# Recognition of shikimate kinase by a helical minibinder

The target is shikimate kinase from Micrococcales.

Target sequence: MTDAASTTSTSSTARPLAVLTGPPGAGKSSVGAALARRRGVDLLDTDALVEQRAGISVPEIFVEQGEEAFRALERTAVADALAGHDGVVSLGGGAILDPHTQELLAGHRVVFLDVSLRYAAKRSGFDQGRPLLALNPRGQWLQLMEQRRPIYERLAWLRVDTDEKDVEQIVDEIADRLAADGSGRGERTGE

Starting binder sequence: MSEEEYQKRRRIVEKLFENLKAEGKLDEYTEEELEEMKEGIVQDKNFREIPSGGKEGILQLLKKQ

Here is the predicted structure of the unmutated complex.
Amino acid sequence: MTDAASTTSTSSTARPLAVLTGPPGAGKSSVGAALARRRGVDLLDTDALVEQRAGISVPEIFVEQGEEAFRALERTAVADALAGHDGVVSLGGGAILDPHTQELLAGHRVVFLDVSLRYAAKRSGFDQGRPLLALNPRGQWLQLMEQRRPIYERLAWLRVDTDEKDVEQIVDEIADRLAADGSGRGERTGE
Amino acid sequence: MSEEEYQKRRRIVEKLFENLKAEGKLDEYTEEELEEMKEGIVQDKNFREIPSGGKEGILQLLKKQ
Repeated sequence: MTDAASTTSTSSTARPLAVLTGPPGAGKSSVGAALARRRGVDLLDTDALVEQRAGISVPEIFVEQGEEAFRALERTAVADALAGHDGVVSLGGGAILDPHTQELLAGHRVVFLDVSLRYAAKRSGFDQGRPLLALNPRGQWLQLMEQRRPIYERLAWLRVDTDEKDVEQIVDEIADRLAADGSGRGERTGE
Repeated sequence: MSEEEYQKRRRIVEKLFENLKAEGKLDEYTEEELEEMKEGIVQDKNFREIPSGGKEGILQLLKKQ
């Protein structure tokens, strides 16, 4: 019996440069886009991947197929992004609640974009345009954050306080940490 | 927002509320309150993120401030 050609693949498939997490209002999209541009890589938004695959929007999936169907699609999209995307990955808001996703994130460069309610409200525009007399977006945000903060903190390779910072300052902090780590994905220069 | 996008959002939100009502989750609200809530969600610039908190996040969003 011979197994000479059966080697475990040691050259990894792509691993993301960074994986952005954080609550609504933390700036995942704008920070993700800016970081990707600075590093010459692509941004992959996992909610966008779910929509691309389903052919309909996330809200449509949720109401037509139900929450569990959406979470199954989300779980698969996240797993595929982590295995195959070498740029920046932005996680959908509830993605980190899935225990399998949490296991997959171990060992990745997970950036928790942390924000206070005050700045999240300002950035998300809770009070812009229409009065929200019938809705409780601040209560929703606080309840979600209370549930998620222990998970964000446990998974984080880097926690960035985004209060009082613009996108460029936040990206500088992430880029500096990536450089200091010396484990950048695209390092191919001769040593 | 275009009229086409507005009508698409209305259809989604109507279905959402039908589902919640069928589950008995909306019994404490008047019809006027429910219509206000629907319109608030339809107009919300963060409409796409509403499912991110799941059913529980939506219910928390609907509680009065």

All structures and outcomes described here are computed predictions, untested by experiment.

## The Pro59–Phe62 patch of the target and its surroundings

The first variant changes binder Pro51 to Phe and Gln60 to Leu, and it ranks higher than the starting design. In helix 3, the proline rests against target Val58, Pro59 and Phe62; the phenylalanine keeps the latter two, plausibly offering them a broader nonpolar face. In helix 4, Leu60 leaves target Gly139, Gln140 and Gln143 for Leu144. The whole binder also shifts, and its Arg48 gains a salt bridge to target Asp45, so neither mutation can take sole credit. This variant becomes the parent, the design on which further mutations are made.

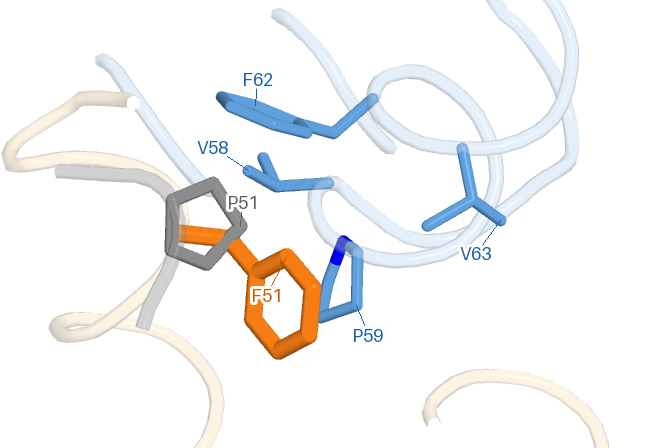
Binder Pro51 to Phe, with the old side chain in gray, the new one in orange, and target Val58, Pro59, Phe62 and Val63 in blue. In every panel, a dashed line is a polar contact in that particular model; some don't hold up in repeat predictions, and the text doesn't count them.

Mutating Gly53 to Asp and Gly57 to Ala in the binder is expected to enhance affinity. Both glycines only graze the target. Asp53 lies against target Pro24, hydrogen bonds through its backbone to Arg71 and Arg148, and forms a salt bridge with Arg148, while Ala57 remains at the fringe. Binder Asp44 also pairs with target Arg130. Charge complementarity is a likely contributor, though alanine may help by steadying helix 4. Both mutations pass into the parent.

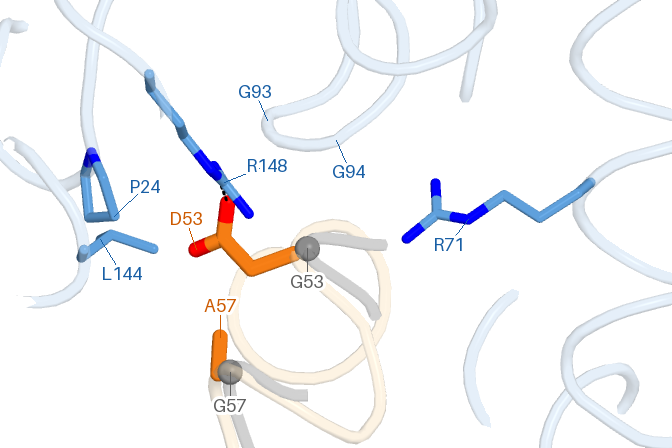
Binder Gly53 to Asp and Gly57 to Ala, near target Pro24, Arg71, Leu144 and Arg148.

A variant combining binder Lys8 to Ile, Lys15 to Val, Phe51 to Lys and Gly54 to Asn ranks far lower. It cannot be placed reliably on the target, so only the parent's contacts offer clues. There, Lys8 pairs with target Glu60, Lys15 leans on target Val63, and Phe51 covers target Pro59 and Phe62. Removing a salt bridge while bringing a charge onto a nonpolar patch could account for the result. The parent is kept.

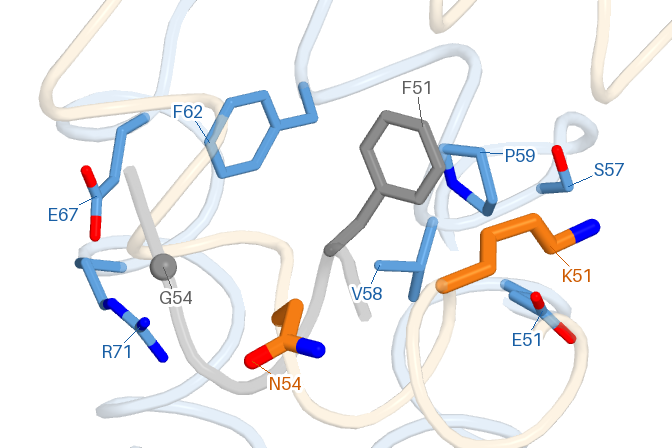
Binder Phe51 to Lys and Gly54 to Asn, overlaid on the parent's pose beside target Pro59, Phe62, Glu67 and Arg71.

With Phe47 to Met and Leu60 to Tyr, the binder ranks lower than the parent. Methionine meets target Pro59 just as phenylalanine does. Tyr60 preserves the backbone hydrogen bond to target Gln140 and the contact with Gln143, and extends to Leu144, while binder Met37 loses target Leu132. These contacts do not clearly explain the decline, although a flexible methionine may cover a proline ring less well than a flat aromatic group.

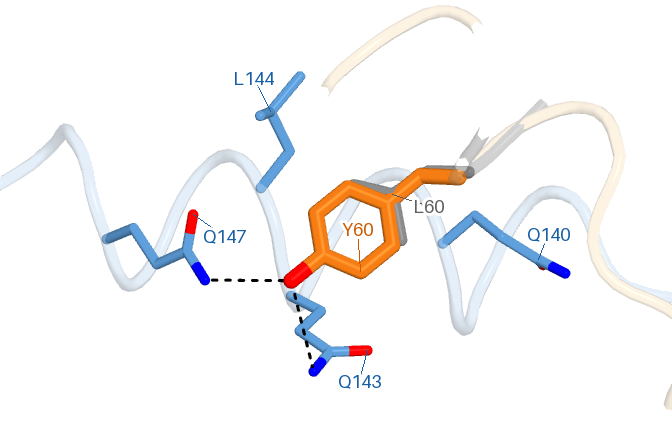
Binder Leu60 to Tyr, with target Gln140, Gln143, Leu144 and Gln147.

Changing binder Glu49 to Leu and Phe51 to Asn is expected to reduce affinity sharply. No dependable model of the complex emerges. In the parent, Glu49 only skims target Pro24 and Gly25, whereas Phe51 sits on target Pro59 and Phe62. The small, polar asparagine is therefore the likelier cause, as it would replace little of that hydrophobic contact.

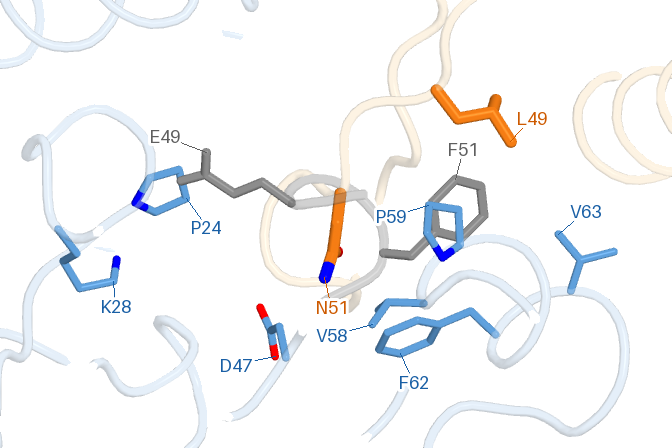
Binder Phe51 to Asn and Glu49 to Leu, with target Pro24, Lys28, Pro59 and Phe62.

## The flanking helices and the center of the interface

The binder carrying Lys45 to Val and Leu60 to Phe ranks lower. Val45 settles against target Ser124, which the lysine only brushes, and Phe60 spreads over target Gln140, Gln143 and Leu144. In exchange, position 60 gives up its backbone hydrogen bond to target Gln140, and binder Asp44 loses its salt bridge to target Arg130. As with tyrosine, an aromatic ring at position 60 adds contact without yielding a better variant.

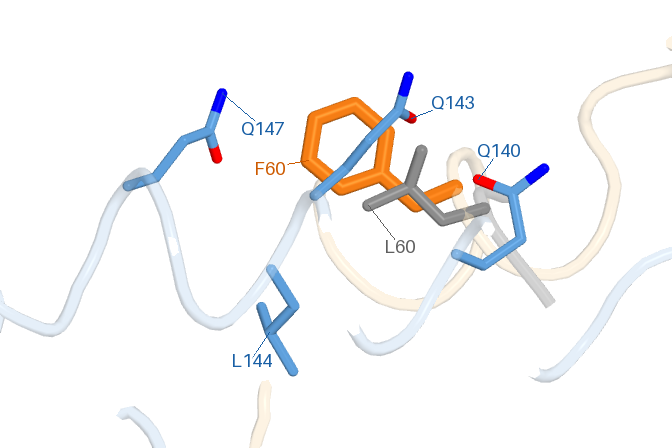
Binder Leu60 to Phe, beside target Gln140, Gln143 and Leu144.

In binder helix 1, Arg11 to Tyr together with Leu16 to His is expected to reduce affinity greatly. The contacts show no obvious reason: Tyr11 stays marginal, and His16 keeps target Val63 while adding Phe62. One possibility is that a polar imidazole suits these nonpolar neighbors poorly. Another is that Arg11 supplies useful positive charge near target Glu60 and Glu64, even with little direct contact.

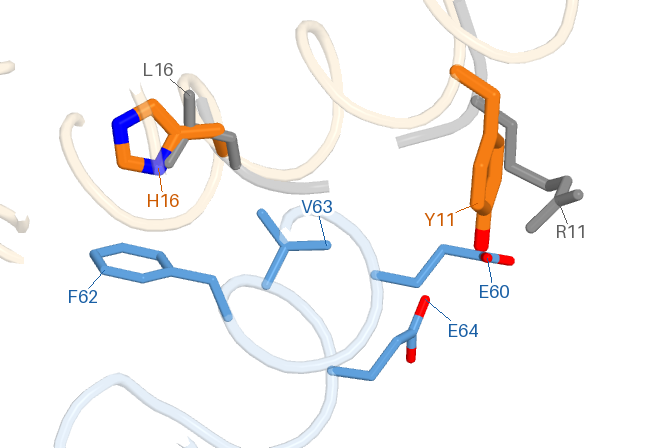
Binder Leu16 to His and Arg11 to Tyr, facing target Glu60, Phe62, Val63 and Glu64.

The binder mutations Gln43 to Arg and Leu62 to Arg give a variant that ranks lower. The parent's Leu62 nestles against target Leu132, a hydrophobic pairing that arginine does not reproduce. Arg43 comes near target Arg130, where like charges may repel. The salt bridges from binder Asp44 to target Arg130 and from binder Lys8 to target Glu60 both disappear.

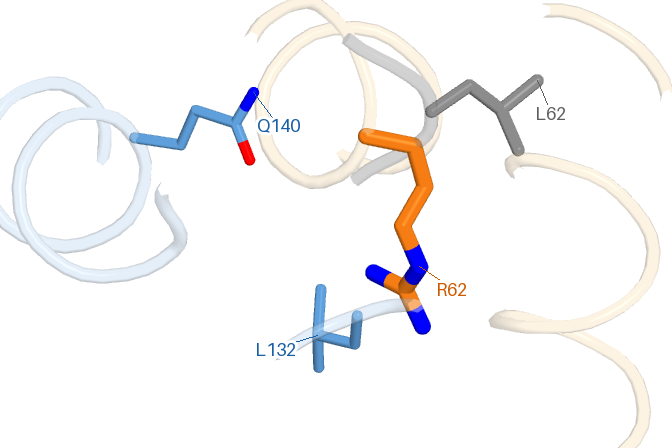
Binder Leu62 to Arg, with target Leu132 and Gln140.

When binder helix 3 takes Arg48 to Pro and Phe51 to Arg, the variant ranks far lower. Its position on the target is too uncertain to read. In the parent, Arg48 forms salt bridges with target Asp45 and Glu51 and lies along Asp47 and Val58. Proline removes that charge and may distort the helix, while Arg51 brings a charged group to the hydrophobic patch. Either could be enough.

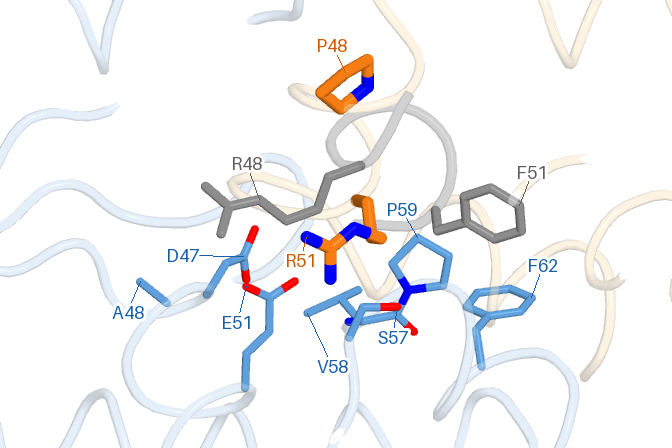
Binder Phe51 to Arg and Arg48 to Pro, overlaid on the parent's pose near target Asp47, Glu51, Val58, Pro59 and Phe62.

Taken together, binder Lys15 to Arg, Gln43 to Gly, Glu56 to Pro and Lys64 to Thr are expected to reduce affinity. Arg15 retains target Val63 and gains a salt bridge to Glu64. However, Pro56 lacks the glutamate's hydrogen bond to target Gln147, and binder Leu60 slips off target Gln143. Gly43 and Thr64 make no lasting contact. Glycine and proline both enter helices here, and their cost to the backbone may outweigh the new ion pair.

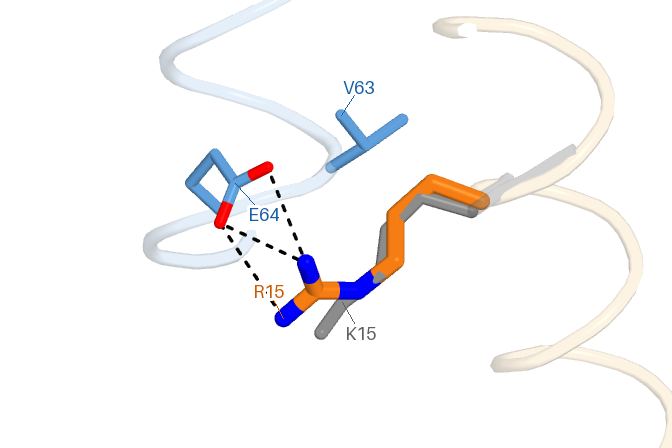
Binder Lys15 to Arg, next to target Val63 and Glu64.

## Helix 3 and the turn into helix 4

A binder with Asp53 to Tyr and Ile58 to Val ranks lower than the parent. The tyrosine makes extensive contact, hydrogen bonding to target Lys28 and to the backbone of Gly22 and Pro23, but it forfeits the salt bridge to Arg148. The shorter valine no longer reaches target Phe62. The new hydrogen bonds apparently fail to repay the lost charge pair, the lost hydrophobic contact, or both.

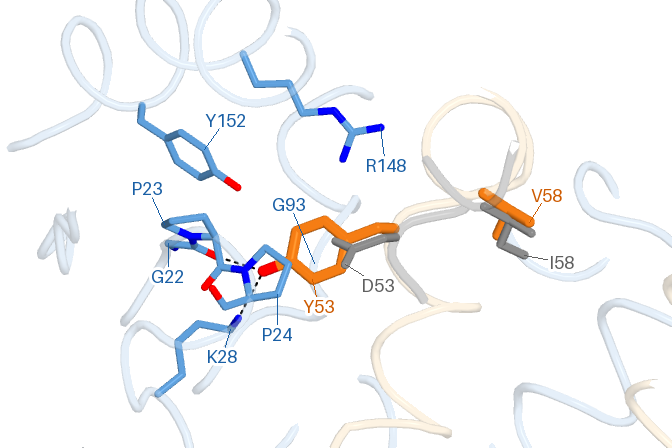
Binder Asp53 to Tyr and Ile58 to Val, with target Gly22, Pro23, Pro24, Lys28 and Arg148.

Pairing Ile50 to Val with Phe51 to Trp in the binder is expected to reduce affinity substantially. Position 50 is peripheral before and after. Trp51 holds target Pro59 and Phe62 and also reaches Val63, but binder Leu16 loses that same valine, and binder Met37 and Asp44 lose packing on target Leu132 and Arg130, respectively. The larger indole may crowd its neighbors, suggesting that size matters here as well as hydrophobicity.

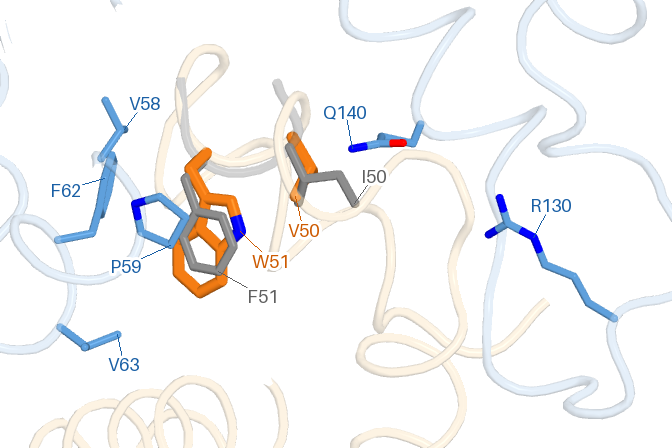
Binder Phe51 to Trp and Ile50 to Val, with target Pro59, Phe62, Val63, Arg130 and Gln140.

The variant bearing binder Gly54 to His and Lys63 to Tyr ranks far lower. Gly54 occupies the turn between helices 3 and 4, close to target Phe62, Glu67 and Arg71. Histidine there reaches target Leu97, but the adjacent binder Asp53 loses its backbone hydrogen bond to target Arg148, and binder Arg48 leaves target Val58. Tyr63 finds no stable partner. The turn may depend on glycine's small size and flexibility, although that mutation is not tested alone.

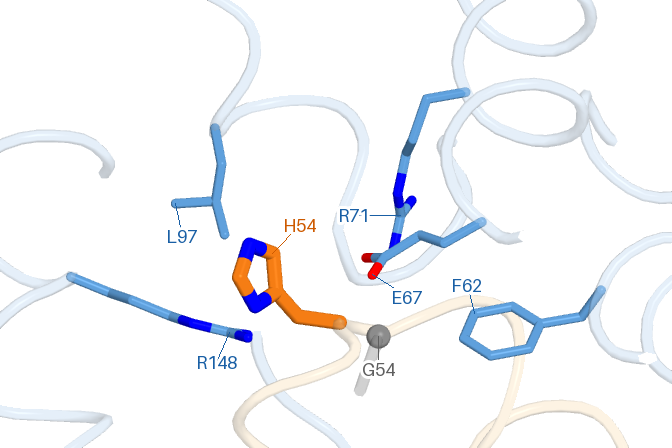
Binder Gly54 to His, among target Phe62, Glu67, Arg71, Leu97 and Arg148.

## The acidic edge and the Leu135 loop of the target

The combination of binder Asn19 to Gln, Asp44 to Asn, Arg48 to Lys and Leu60 to Gln is expected to enhance affinity. Gln19 keeps the hydrogen bond to the backbone of target Val63. Lys48 gives up target Asp45 but retains the salt bridge to Glu51, stretching along Asp47, Val58 and Pro59. Asn44 releases target Arg130, and the restored Gln60 lies against target Gln140 and Gln143.

Elsewhere, binder Met37 moves from target Leu132 to Ala134 and Leu135, and the backbone of binder Ala57 hydrogen bonds to target Gln140. A better overall fit may compensate for the lost salt bridges, but no single mutation can be credited. All four enter the parent.

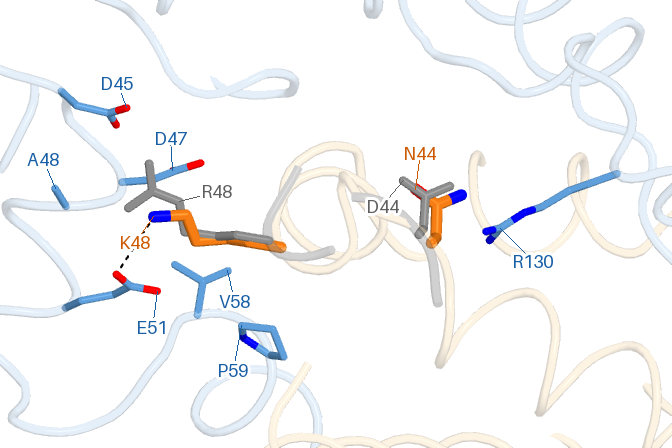
Binder Arg48 to Lys and Asp44 to Asn, with target Asp45, Asp47, Glu51, Val58, Pro59 and Arg130.

Against this new parent, binder Phe47 to Met with Lys64 to Tyr ranks far lower. Met47 still touches target Pro59, and Tyr64 makes firmer contact with target Asn136. The losses lie elsewhere: binder Met37 leaves target Ala134, binder Lys48 leaves target Pro59, and binder Ser52 loses its hydrogen bond to the backbone of target Gly93. Both variants containing Met47 fall behind, which suggests that the aromatic ring helps to seat helix 3.

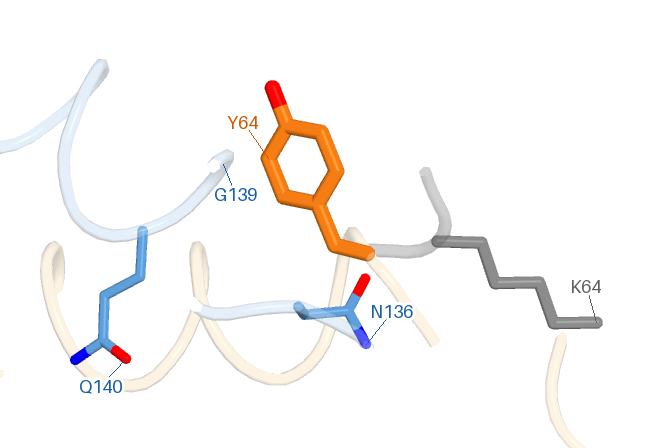
Binder Lys64 to Tyr, beside target Asn136, Gly139 and Gln140.

Introducing Leu16 to Tyr and Lys55 to Trp into the binder is expected to reduce affinity markedly. Tyr16 loses even the leucine's light touch on target Phe62 and Val63. Trp55 keeps its backbone hydrogen bond to target Glu67, but not the lysine's contact with Phe62. Binder Ile58 also leaves that ring, and binder Gln19 loses its bond to target Val63. The added bulk seems to disrupt the close fit around this patch.

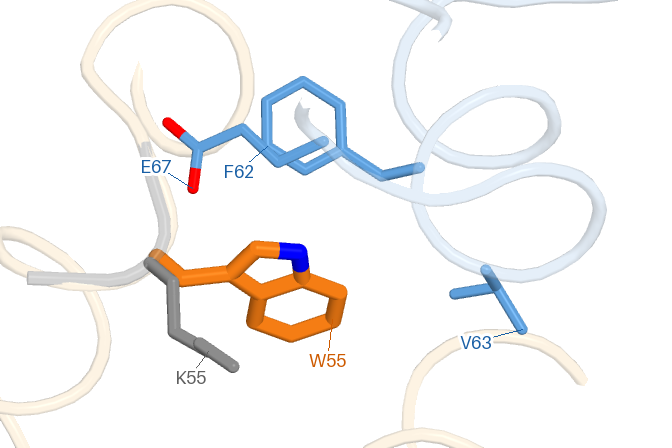
Binder Lys55 to Trp, with target Phe62, Val63 and Glu67.

A variant with binder Lys8 to Glu, Glu36 to Gln, Phe47 to Leu and Ala57 to Leu ranks far lower. Glu8 puts a negative charge beside target Glu60 in place of a salt bridge, although binder Arg11 now pairs with target Glu60 and Glu64. Leu47 keeps target Pro59, and position 36 has little contact either way. Leu57 reaches target Leu144, but binder Leu61 loses both target Pro137 and its backbone hydrogen bond with Asn136. Charge repulsion and a displaced helix 4 are both plausible causes, and the parent stands.

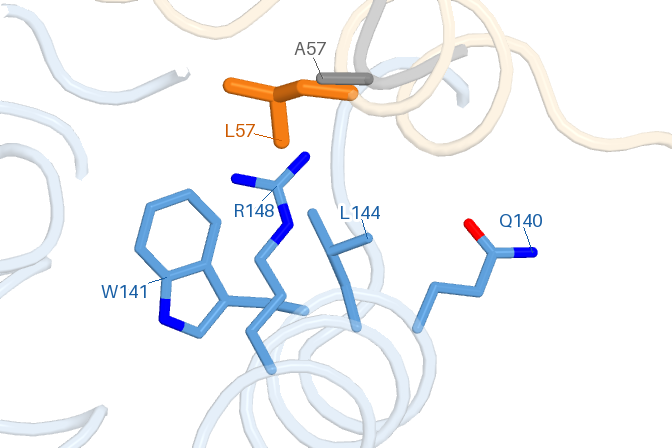
Binder Ala57 to Leu, with target Gln140, Trp141, Leu144 and Arg148.

## The interface as a whole

The best design differs from the starting binder by Asn19 to Gln, Asp44 to Asn, Arg48 to Lys, Pro51 to Phe, Gly53 to Asp and Gly57 to Ala, with position 60 back at glutamine. It ranks far higher than the start, and its interface is predicted with confidence.

Final binder sequence: MSEEEYQKRRRIVEKLFEQLKAEGKLDEYTEEELEEMKEGIVQNKNFKEIFSDGKEAILQLLKKQ

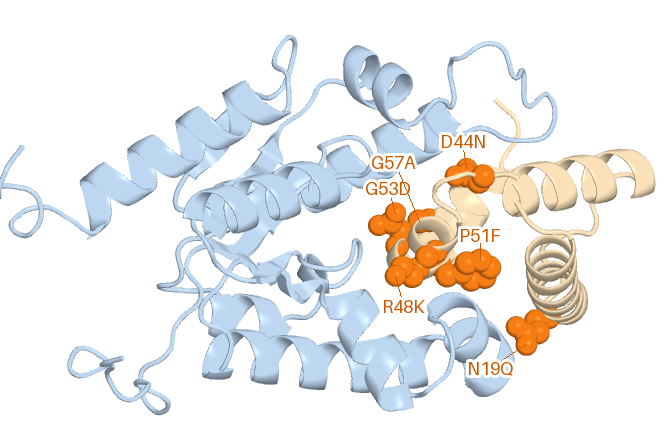
The final complex, with the target in pale blue, the binder in pale orange, and the side chains that differ from the start as orange spheres.

The predictions favor a binder that closely covers target Pro59, Phe62 and Val63. Phenylalanines at binder positions 47 and 51 provide that cover, supported by Ile12, Ile58 and the long side chains of Lys15 and Lys55. A second nonpolar contact places binder Met37, Ile41 and Leu61 on target Leu135.

Around these patches, the favored design matches charges: binder Lys8 to target Glu60, binder Lys48 to target Glu51, and binder Asp53 to target Arg148. It keeps small residues at binder positions 52, 54 and 57, with Ser52 hydrogen bonding to target Asp47, Arg71, Gly93 and Gly94.

Because the mutations come in groups, rules for single positions remain inferences. On the binder, the predictions argue against polar, charged or oversized residues at 51, methionine at 47, an acid at 8, aromatic rings at 16 and 60, larger residues at 54, and new prolines in helices. They favor side chains that preserve the fit of their neighbors over those that merely touch more of the target.